# Designing a minibinder against a lactoylglutathione lyase family enzyme

Our target is a catechol 2,3-dioxygenase-like lactoylglutathione lyase family enzyme from the Terrabacteria group.

Here is the target sequence: MARDVQITFDCADPAALAAFWAEALGYRLQDPPGGFASWDEALDAMGVPPESRNDASAVVDPGGAGPRLFFQRVPEGKKAKNRVHLDVRAAPGLDGDERMAALEAEADRLASHGATRLQRQDPKPPLGAGHIVMADPEGNEFCLD

And here is the starting minibinder, our first template: GLSEEARELAEAIREELKGKSAEEKKEFFRGQFRALFSAIPEDSSEEELELYIEAAKGILLIMLNPMGFSDRQIDRLARRMVRYQAYRKKNQ

Backbone model:
Amino acid sequence: MARDVQITFDCADPAALAAFWAEALGYRLQDPPGGFASWDEALDAMGVPPESRNDASAVVDPGGAGPRLFFQRVPEGKKAKNRVHLDVRAAPGLDGDERMAALEAEADRLASHGATRLQRQDPKPPLGAGHIVMADPEGNEFCLD
Amino acid sequence: GLSEEARELAEAIREELKGKSAEEKKEFFRGQFRALFSAIPEDSSEEELELYIEAAKGILLIMLNPMGFSDRQIDRLARRMVRYQAYRKKNQ
């Protein structure tokens, strides 16, 4: 029996990083609990101080199928390459030059949202399809493939 | 893991909320947190705060667990909330 997973990012700015990943995945910021009109209203009710309101954030798949991403503020900065990264399927159903063009377009789009291009791996037919290595706004590596 | 006390409180809250509208649930949660924070003594020890932290976890379990918050995330939030409110009472 398969189990659900949640992915957690330790980060400096949960709200900003959550917004980036919502854009990258077609996810949305998680809505507040039912009945509350905003997270500020919910956090007021919970007694959370204003200075702590960006201590965490989350994004969800609007379709319900993908894992929730949770972002939590930590004081430590990134010191080395991440040992785990996400592969974003940015060109489903496409092959060859059309696929790489779609990945390049997505890389450009995400760069306008604060990502950084790190490397492109060219296709090596018949098995190597190519990919683009990116960093999110906090330097976490991920791939477009 | 949640303690038995937090789980028991969560079950009681879940039963209380059956059939309520979203607006009624919102007002219920507002009331629960207000009552919880009112009950924290002005000079609580860390041991005394654990009771309030467990109560907060029970409330948060019902409020946030269906949204995907894990037990660990709920525990961390409950501790931050209760310690902040205790700090405010000590420094007023």
């Amino acid at each position: 029996m398969a189990r659900d997973v949640q992915i957690t990012f330790d980060c400096a700015d949960p709200a900003a990083l959550a917004a980036f990943w919502a854009e990258a995945l077609g996810y949305r910021l998680q809505d507040p609990p039912g009945g509350f009109a905003s997270w500020d209203e919910a956090l007021d009710a919970m007694g959370v101080p204003p200075e702590s309101r960006n201590d965490a954030s989350a994004v969800v798949d609007p379709g319900g199928a993908g894992p929730r991403l949770f972002f939590q503020r930590v004081p430590e900065g990134k010191k080395a390459k991440n040992r785990v990264h996400l592969d974003v399927r940015a060109a489903p159903g496409l092959d060859g030059d059309e696929r790489m063009a779609a990945l390049e377009a997505e890389a450009d789009r995400l760069a306008s949202h604060g990502a950084t291009r790190l490397q492109r791996q060219d296709p090596k037919p018949p098995l190597g399809a190519g990919h683009i290595v990116m960093a999110d706004p906090e330097g976490n590596e991920f791939c477009l493939d | 893991g949640l303690s038995e006390e937090a789980r028991e409180l969560a079950e009681a809250i879940r039963e209380e909320l059956k059939g309520k509208s979203a607006e009624e649930k919102k007002e219920f949660f507002r009331g629960q947190f207000r009552a919880l924070f009112s009950a924290i003594p002005e000079d609580s020890s860390e041991e005394e705060l654990e009771l309030y932290i467990e109560a907060a976890k029970g409330i948060l379990l019902i409020m946030l667990n269906p949204m995907g918050f894990s037990d660990r995330q709920i525990d961390r939030l409950a501790r931050r909330m209760v310690r902040y409110q205790a700090y405010r009472k000590k420094n007023q």

The structures and binding effects we discuss may be plausible, but all are computed and none is measured.

## 1. Met63Tyr

We begin in the binder's third helix with Met63Tyr, and we get a poorer predicted binder. The methionine rests against the target's Pro33, Phe36 and Met46. Tyrosine keeps the proline and phenylalanine but loses Met46, as does the binder's Leu77. Perhaps a rigid ring with a polar tip fits this spot less well than an aliphatic chain. We keep the template.

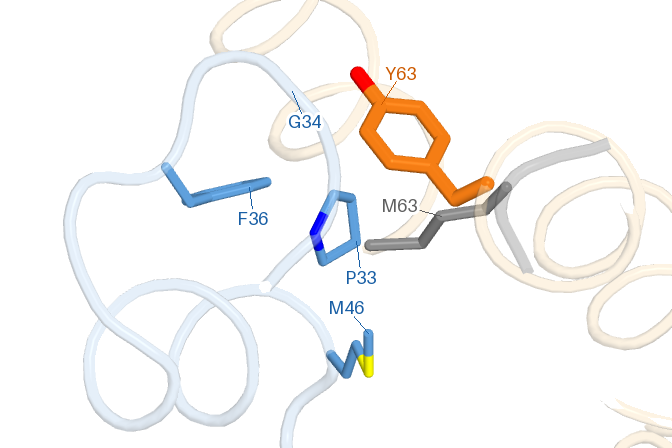
Met63Tyr, with the old side chain in gray, the new one in orange and target Pro33, Gly34, Phe36 and Met46 in blue. These views use one predicted model apiece and draw its polar contacts as dashes; a bond that most other predictions lack is treated as absent in the text.

## 2. Arg80Ala

Arg80Ala, in helix 4, leaves predicted binding about the same. Arginine forms a salt bridge with target Asp55, whereas alanine touches target Pro49. So the bridge may contribute little, or the new contact may make up for it. The arginine stays.

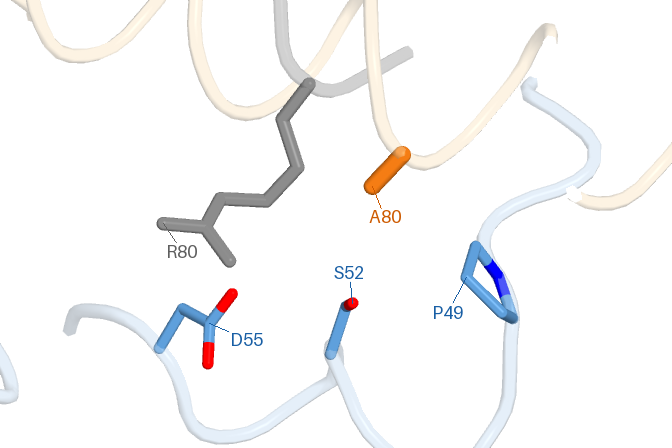
Arg80Ala beside the target's Pro49, Ser52 and Asp55.

## 3. Leu77Ile

One helical turn away, Leu77Ile is neither a better nor a poorer predicted binder. Leucine leans on target Met46, while isoleucine, which branches closer to the backbone, only grazes it. This particular contact seems dispensable, and the template is unchanged.

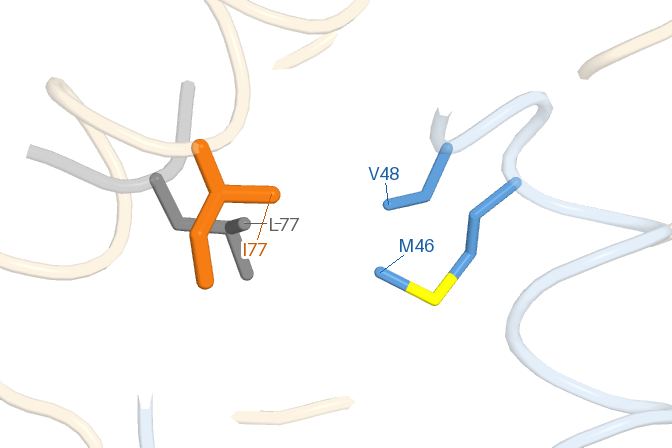
Leu77Ile with target Met46 and Val48.

## 4. Met67Phe

At the end of helix 3, Met67Phe comes out about level with the template. Methionine lies against the target's Gln30, Pro32, Pro33 and Trp39, and its backbone hydrogen-bonds to that glutamine. Phenylalanine lets go of the prolines, and its backbone bonds to target Arg68 instead.

Elsewhere, binder Lys26 gains a backbone hydrogen bond with target Gly34, and binder Phe29 reaches target Gly34 and Phe36. But binder Gly68 loses its bond to target Arg68, and binder Leu77 leaves target Met46. The gains and losses may cancel, and we keep methionine.

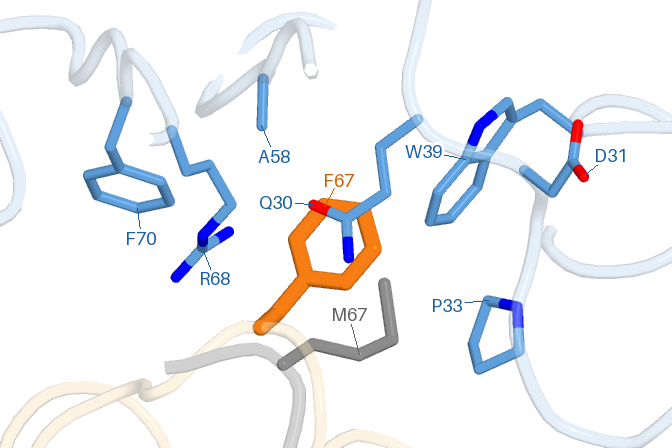
Met67Phe, with the old binder overlaid on the new pose, among target residues including Gln30, Pro33, Trp39 and Arg68.

## 5. Met67Ile

Met67Ile also makes no real difference to predicted binding. Isoleucine still covers target Gln30, Pro33 and Trp39, but gives up target Pro32 and the backbone hydrogen bond. Binder Lys26 and Phe29 again engage the target loop around Gly34. Position 67 appears to accept quite different hydrophobic shapes, and the template stands.

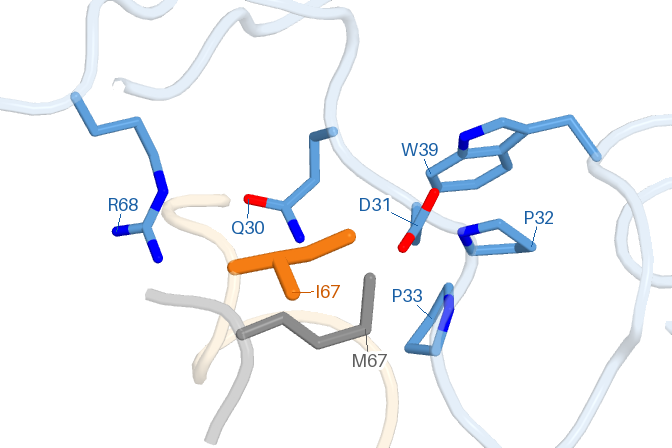
Met67Ile near the target's Gln30, Pro32, Pro33 and Trp39.

## 6. Phe33Lys

Now we move to helix 2, where Phe33Lys gives a far poorer predicted binder. The template's phenylalanine sits on target Ala45 and Met46. With lysine, the binder cannot be placed reliably on the target, so we have no new contacts to inspect. A likely cause is that we have removed a broad hydrophobic surface and put a charge against a nonpolar patch. We keep phenylalanine.

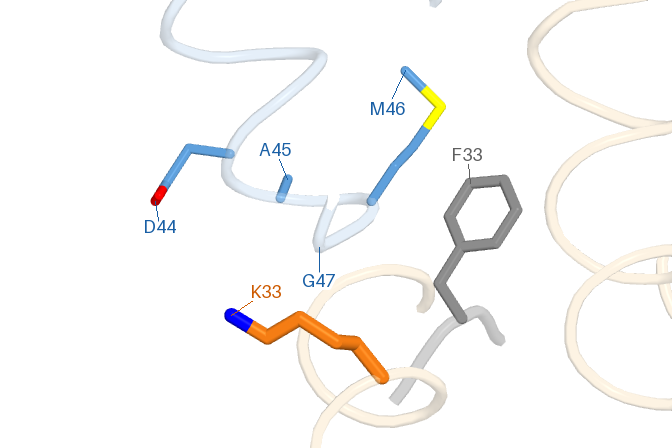
Phe33Lys with target Asp44, Ala45, Met46 and Gly47.

## 7. Met81Ser

Met81Ser, back in helix 4, is a better predicted binder. The old methionine presses on target Met46, whereas serine hydrogen-bonds to that residue's backbone. Notice the neighbors, too: the binder's Leu60 and Leu64 now reach target Met46, while its Leu77 loses touch. The smaller side chain may let helix 3 settle closer while supplying a polar anchor of its own. This design becomes our template.

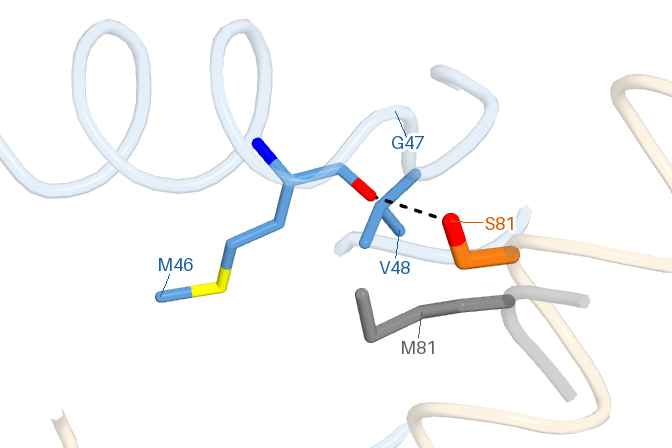
Met81Ser beside target Met46, Gly47 and Val48.

## 8. Arg30Met

With Arg30Met in helix 2, predicted binding roughly matches the new template's. Arginine lies along target Glu41 and forms a salt bridge with it. Methionine trades that for a nonpolar contact with target Phe36. It looks like an even exchange, and we do not carry it forward.

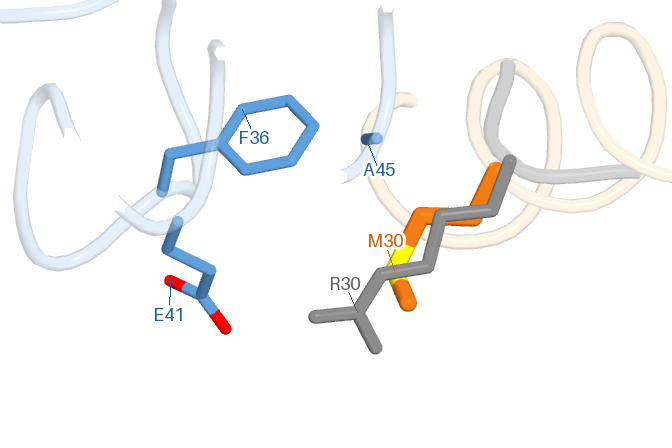
Arg30Met with the target's Phe36, Glu41 and Ala45.

## 9. Phe33Ile

Phe33Ile makes a poorer predicted binder. Isoleucine touches target Ala45 and Met46, just as phenylalanine does, so the visible differences lie elsewhere. Binder Phe69 leaves target Phe70, and binder Gln85 loses its hydrogen bond to the backbone of target Gly47. Binder Arg80 moves against target Asp55 but loses a hydrogen bond to target Ser52.

We can infer that being hydrophobic is not enough here, and that the large flat ring may help seat the whole binder. Phenylalanine remains.

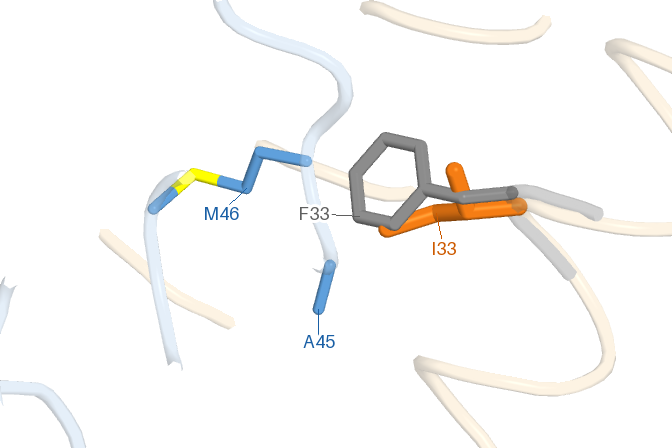
Phe33Ile next to target Ala45 and Met46.

## 10. Leu64Arg

In helix 3 we try Leu64Arg, and the result is a poorer predicted binder. Leucine touches target Met46, while arginine finds no lasting partner on the target. Contacts between helix 2 and target Gly34 and Gly35 rearrange, binder Gly68 loses its bond to target Arg68, and binder Phe69 comes off target Trp39. A charged group is probably a bad match for the greasy methionine side chain, and we keep leucine.

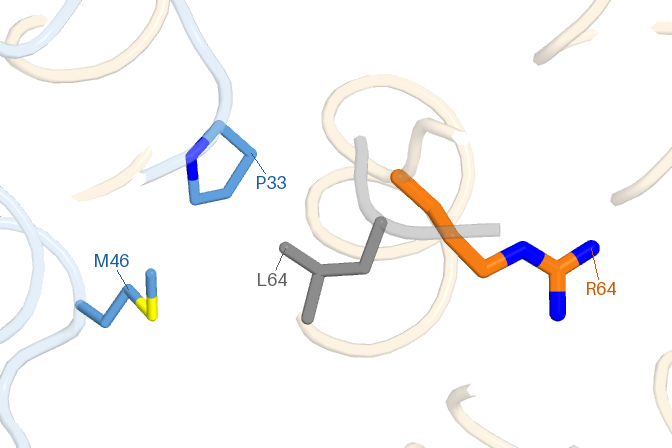
Leu64Arg with target Pro33 and Met46.

## 11. Leu64Asn

Leu64Asn puts a small, neutral amide in the same place, and it too is a poorer predicted binder. Asparagine fails to hold leucine's contact with target Met46. Helix 2 gains contacts around target Gly34, but the binder's Gly68 and Phe69 suffer the same losses as before, and its Arg80 loses the bond to target Ser52. Charge alone therefore cannot explain both trials, which together suggest a need for a nonpolar side chain. Leucine stays.

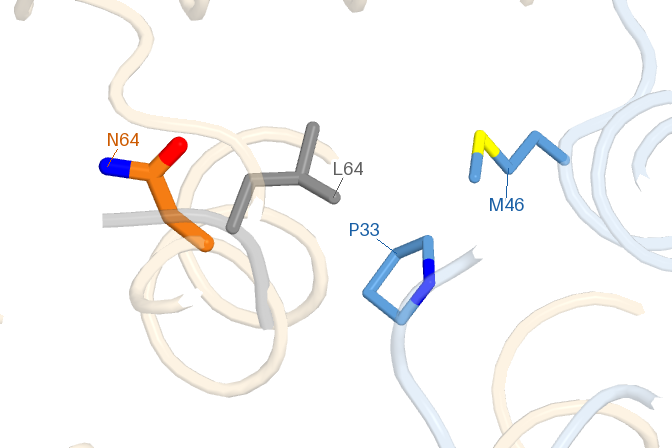
Leu64Asn near the target's Pro33 and Met46.

## 12. Gln73Lys

Gln73Lys, early in helix 4, yields a poorer predicted binder. Like glutamine, lysine rests on target Phe70, and it even adds a hydrogen bond to target Gln72. Binder Lys26 and Phe29 gain their loop contacts, while binder Phe69 loses target Trp39. These contacts do not readily explain the outcome. One possibility is that a positive charge is unwelcome near target Arg68. We set the mutation aside.

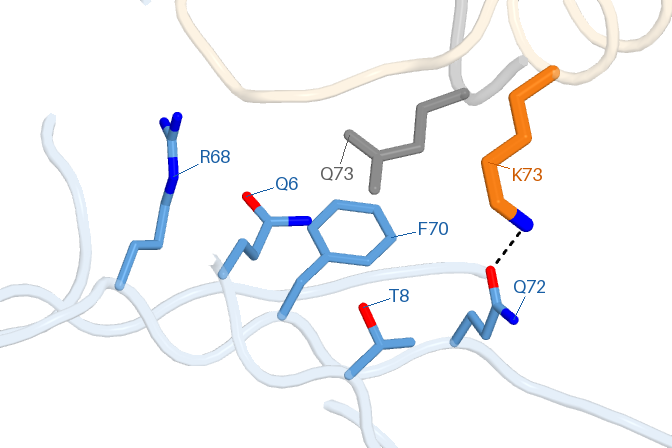
Gln73Lys among target Gln6, Thr8, Arg68, Phe70 and Gln72.

## 13. Ala22Gly

Predicted binding hardly moves with Ala22Gly in helix 2. Alanine only brushes target Gly34 and Gly35, and the same is true of glycine. The methyl group seems to do little at this edge of the interface, and the template stays as it is.

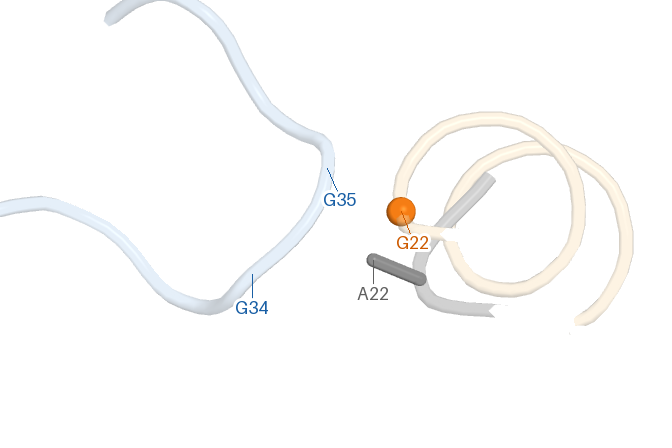
Ala22Gly beside target Gly34 and Gly35.

## 14. Leu60Phe

From Leu60Phe, in helix 3, we get a poorer predicted binder. Both side chains contact target Met46. With phenylalanine, binder Lys26 and Phe29 engage the target's Gly34 loop, but binder Gly68 and Phe69 part from target Arg68 and Trp39, respectively. The bulkier ring may crowd the space around the methionine and shift the binder. We keep leucine.

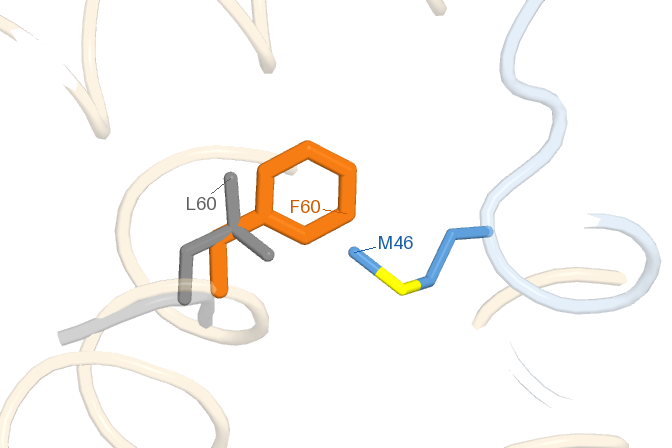
Leu60Phe next to the target's Met46.

## 15. Phe33Arg

We return to helix 2 for Phe33Arg, a far poorer predicted binder. The ring that covers target Ala45 and Met46 is gone, and no trustworthy arrangement of the complex emerges. Compare the replacements here: isoleucine hurts, and lysine and arginine hurt much more. That pattern suggests a hydrophobic anchor with little tolerance for positive charge, and the template retains it.

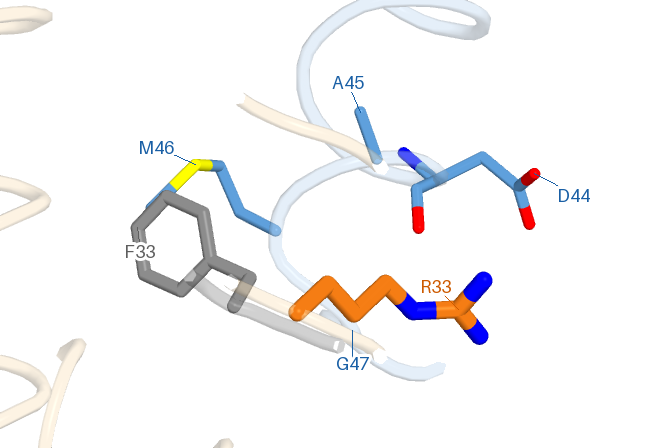
Phe33Arg alongside target Asp44, Ala45, Met46 and Gly47.

## 16. Gln73Met

Gln73Met gives us a better predicted binder. Where glutamine leans on target Phe70, methionine reaches Ala56, on a target strand. The gain comes even though binder Gly68 loses its bond to target Arg68 and binder Arg80 now lies near another positive charge, target Arg73.

Glutamine, lysine and methionine are all long and flexible, but only methionine is nonpolar. It is plausibly the easiest to take out of water and lay against this surface. It joins Ser81 in the template.

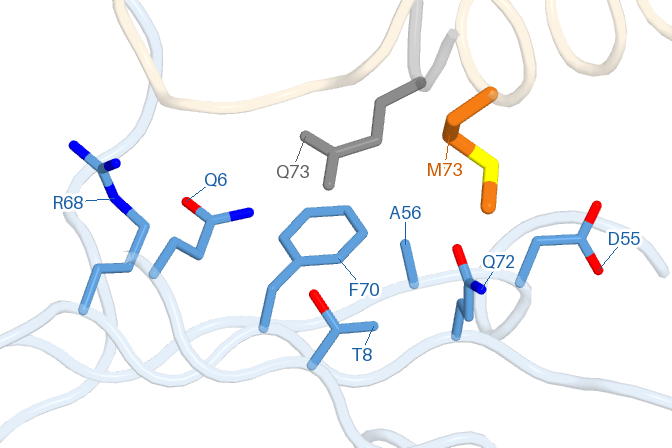
Gln73Met among target residues including Ala56, Arg68, Phe70 and Gln72.

## 17. Lys26Phe

Lys26Phe, in helix 2, is a poorer predicted binder than this template. Both residues lie against target Gly35 and Phe36. Lysine also forms a salt bridge with target Glu41, whereas phenylalanine merely touches it. A flexible, positive side chain probably suits this acidic neighbor better than a rigid, nonpolar ring does. Lysine stays.

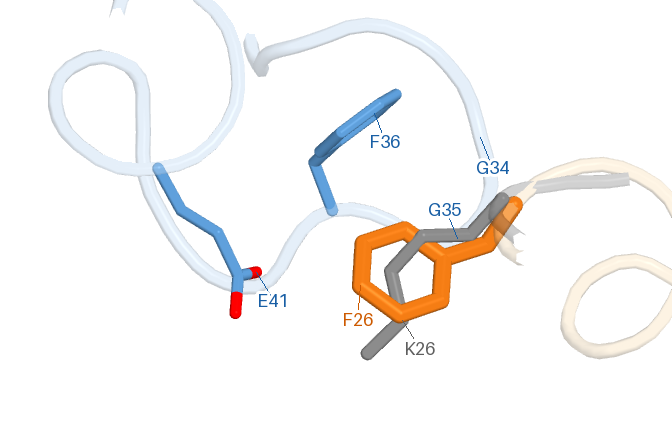
Lys26Phe with target Gly34, Gly35, Phe36 and Glu41.

## 18. Met63Leu

In helix 3, Met63Leu produces a better predicted binder. Leucine keeps methionine's contacts with target Pro33 and Met46 but releases target Phe36. Binder Phe29 now covers that ring and target Gly34, and binder Lys26 bonds to the glycine, backbone to backbone. In exchange, the binder's Met67 and Phe69 lose target Trp39, and its Met67 also loses target Pro32.

Recall that tyrosine here keeps target Phe36 and loses Met46. A compact aliphatic residue that stays on the methionine seems the better fit. The new loop contacts may help, although we have also seen them in poorer predicted binders. Leu63 enters the template.

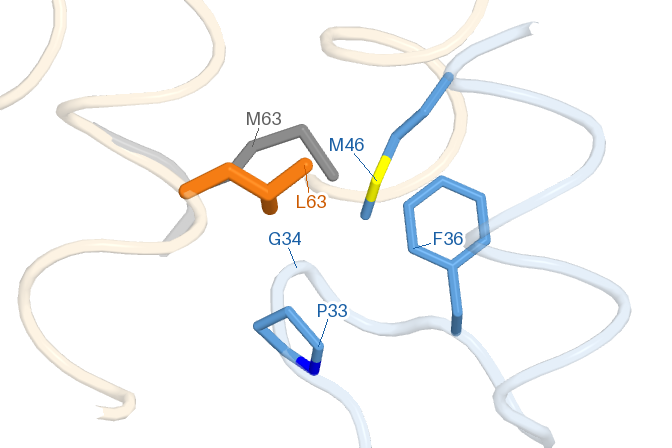
Met63Leu beside the target's Pro33, Gly34, Phe36 and Met46.

## 19. Lys26Arg

Lys26Arg is about as good a predicted binder as the template. Arginine preserves the backbone bond with target Gly34 and the contacts with target Gly35 and Phe36. It lacks the salt bridge to target Glu41 but adds a hydrogen bond to the backbone of target Gly35, while binder Met73 picks up target Phe70. So the bridge itself appears replaceable, at least by another long, positive hydrogen-bond donor. We keep lysine.

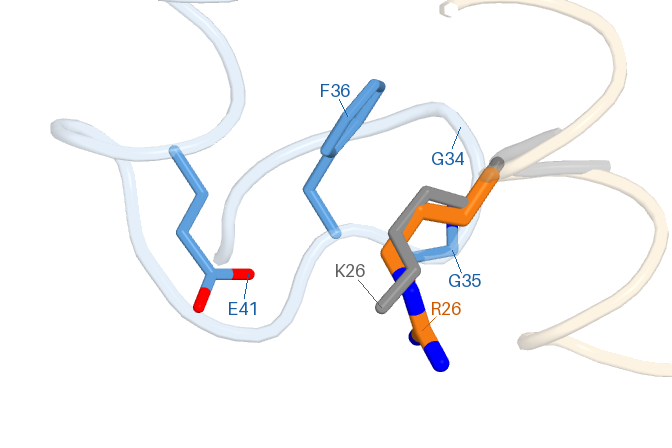
Lys26Arg near target Gly34, Gly35, Phe36 and Glu41.

## What this target wants from a binder

Our best design carries Met63Leu + Gln73Met + Met81Ser, and it is a far better predicted binder than the one we start from.

Here is its sequence: GLSEEARELAEAIREELKGKSAEEKKEFFRGQFRALFSAIPEDSSEEELELYIEAAKGILLILLNPMGFSDRMIDRLARRSVRYQAYRKKNQ

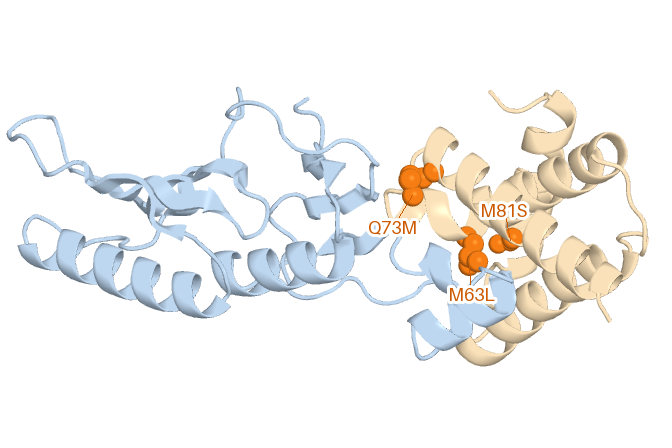
The whole final complex, with the target in pale blue, the binder in pale orange and the side chains that differ from the start as orange spheres.

Above all, the predictions favor a well-fitted hydrophobic enclosure for the target's Met46. In the confidently modelled final interface, the binder builds it from Phe33, Phe37, Leu60, Leu63 and Leu64. Among the residues tried, phenylalanine is preferred at binder position 33 and leucine at 60, 63 and 64. At the rim, position 81 does better with a small serine that can hydrogen-bond to the target's backbone.

On one flank, the predictions favor a nonpolar methionine at binder position 73, facing the target strands that carry Ala56 and Phe70. On the other, they favor lysine or arginine at binder position 26, beside the target's Gly34 to Phe36 loop. Binder positions 22, 30, 67, 77 and 80 tolerate the mutations tried, even those that remove a salt bridge.

As for what to avoid in the binder, the predictions argue most strongly against a positive charge at 33. They also disfavor isoleucine there, polar or charged residues at 64, lysine at 73, and aromatic rings at 26, 60 and 63. For predicted binding to this target, the fit around Met46 appears to matter more than any single salt bridge.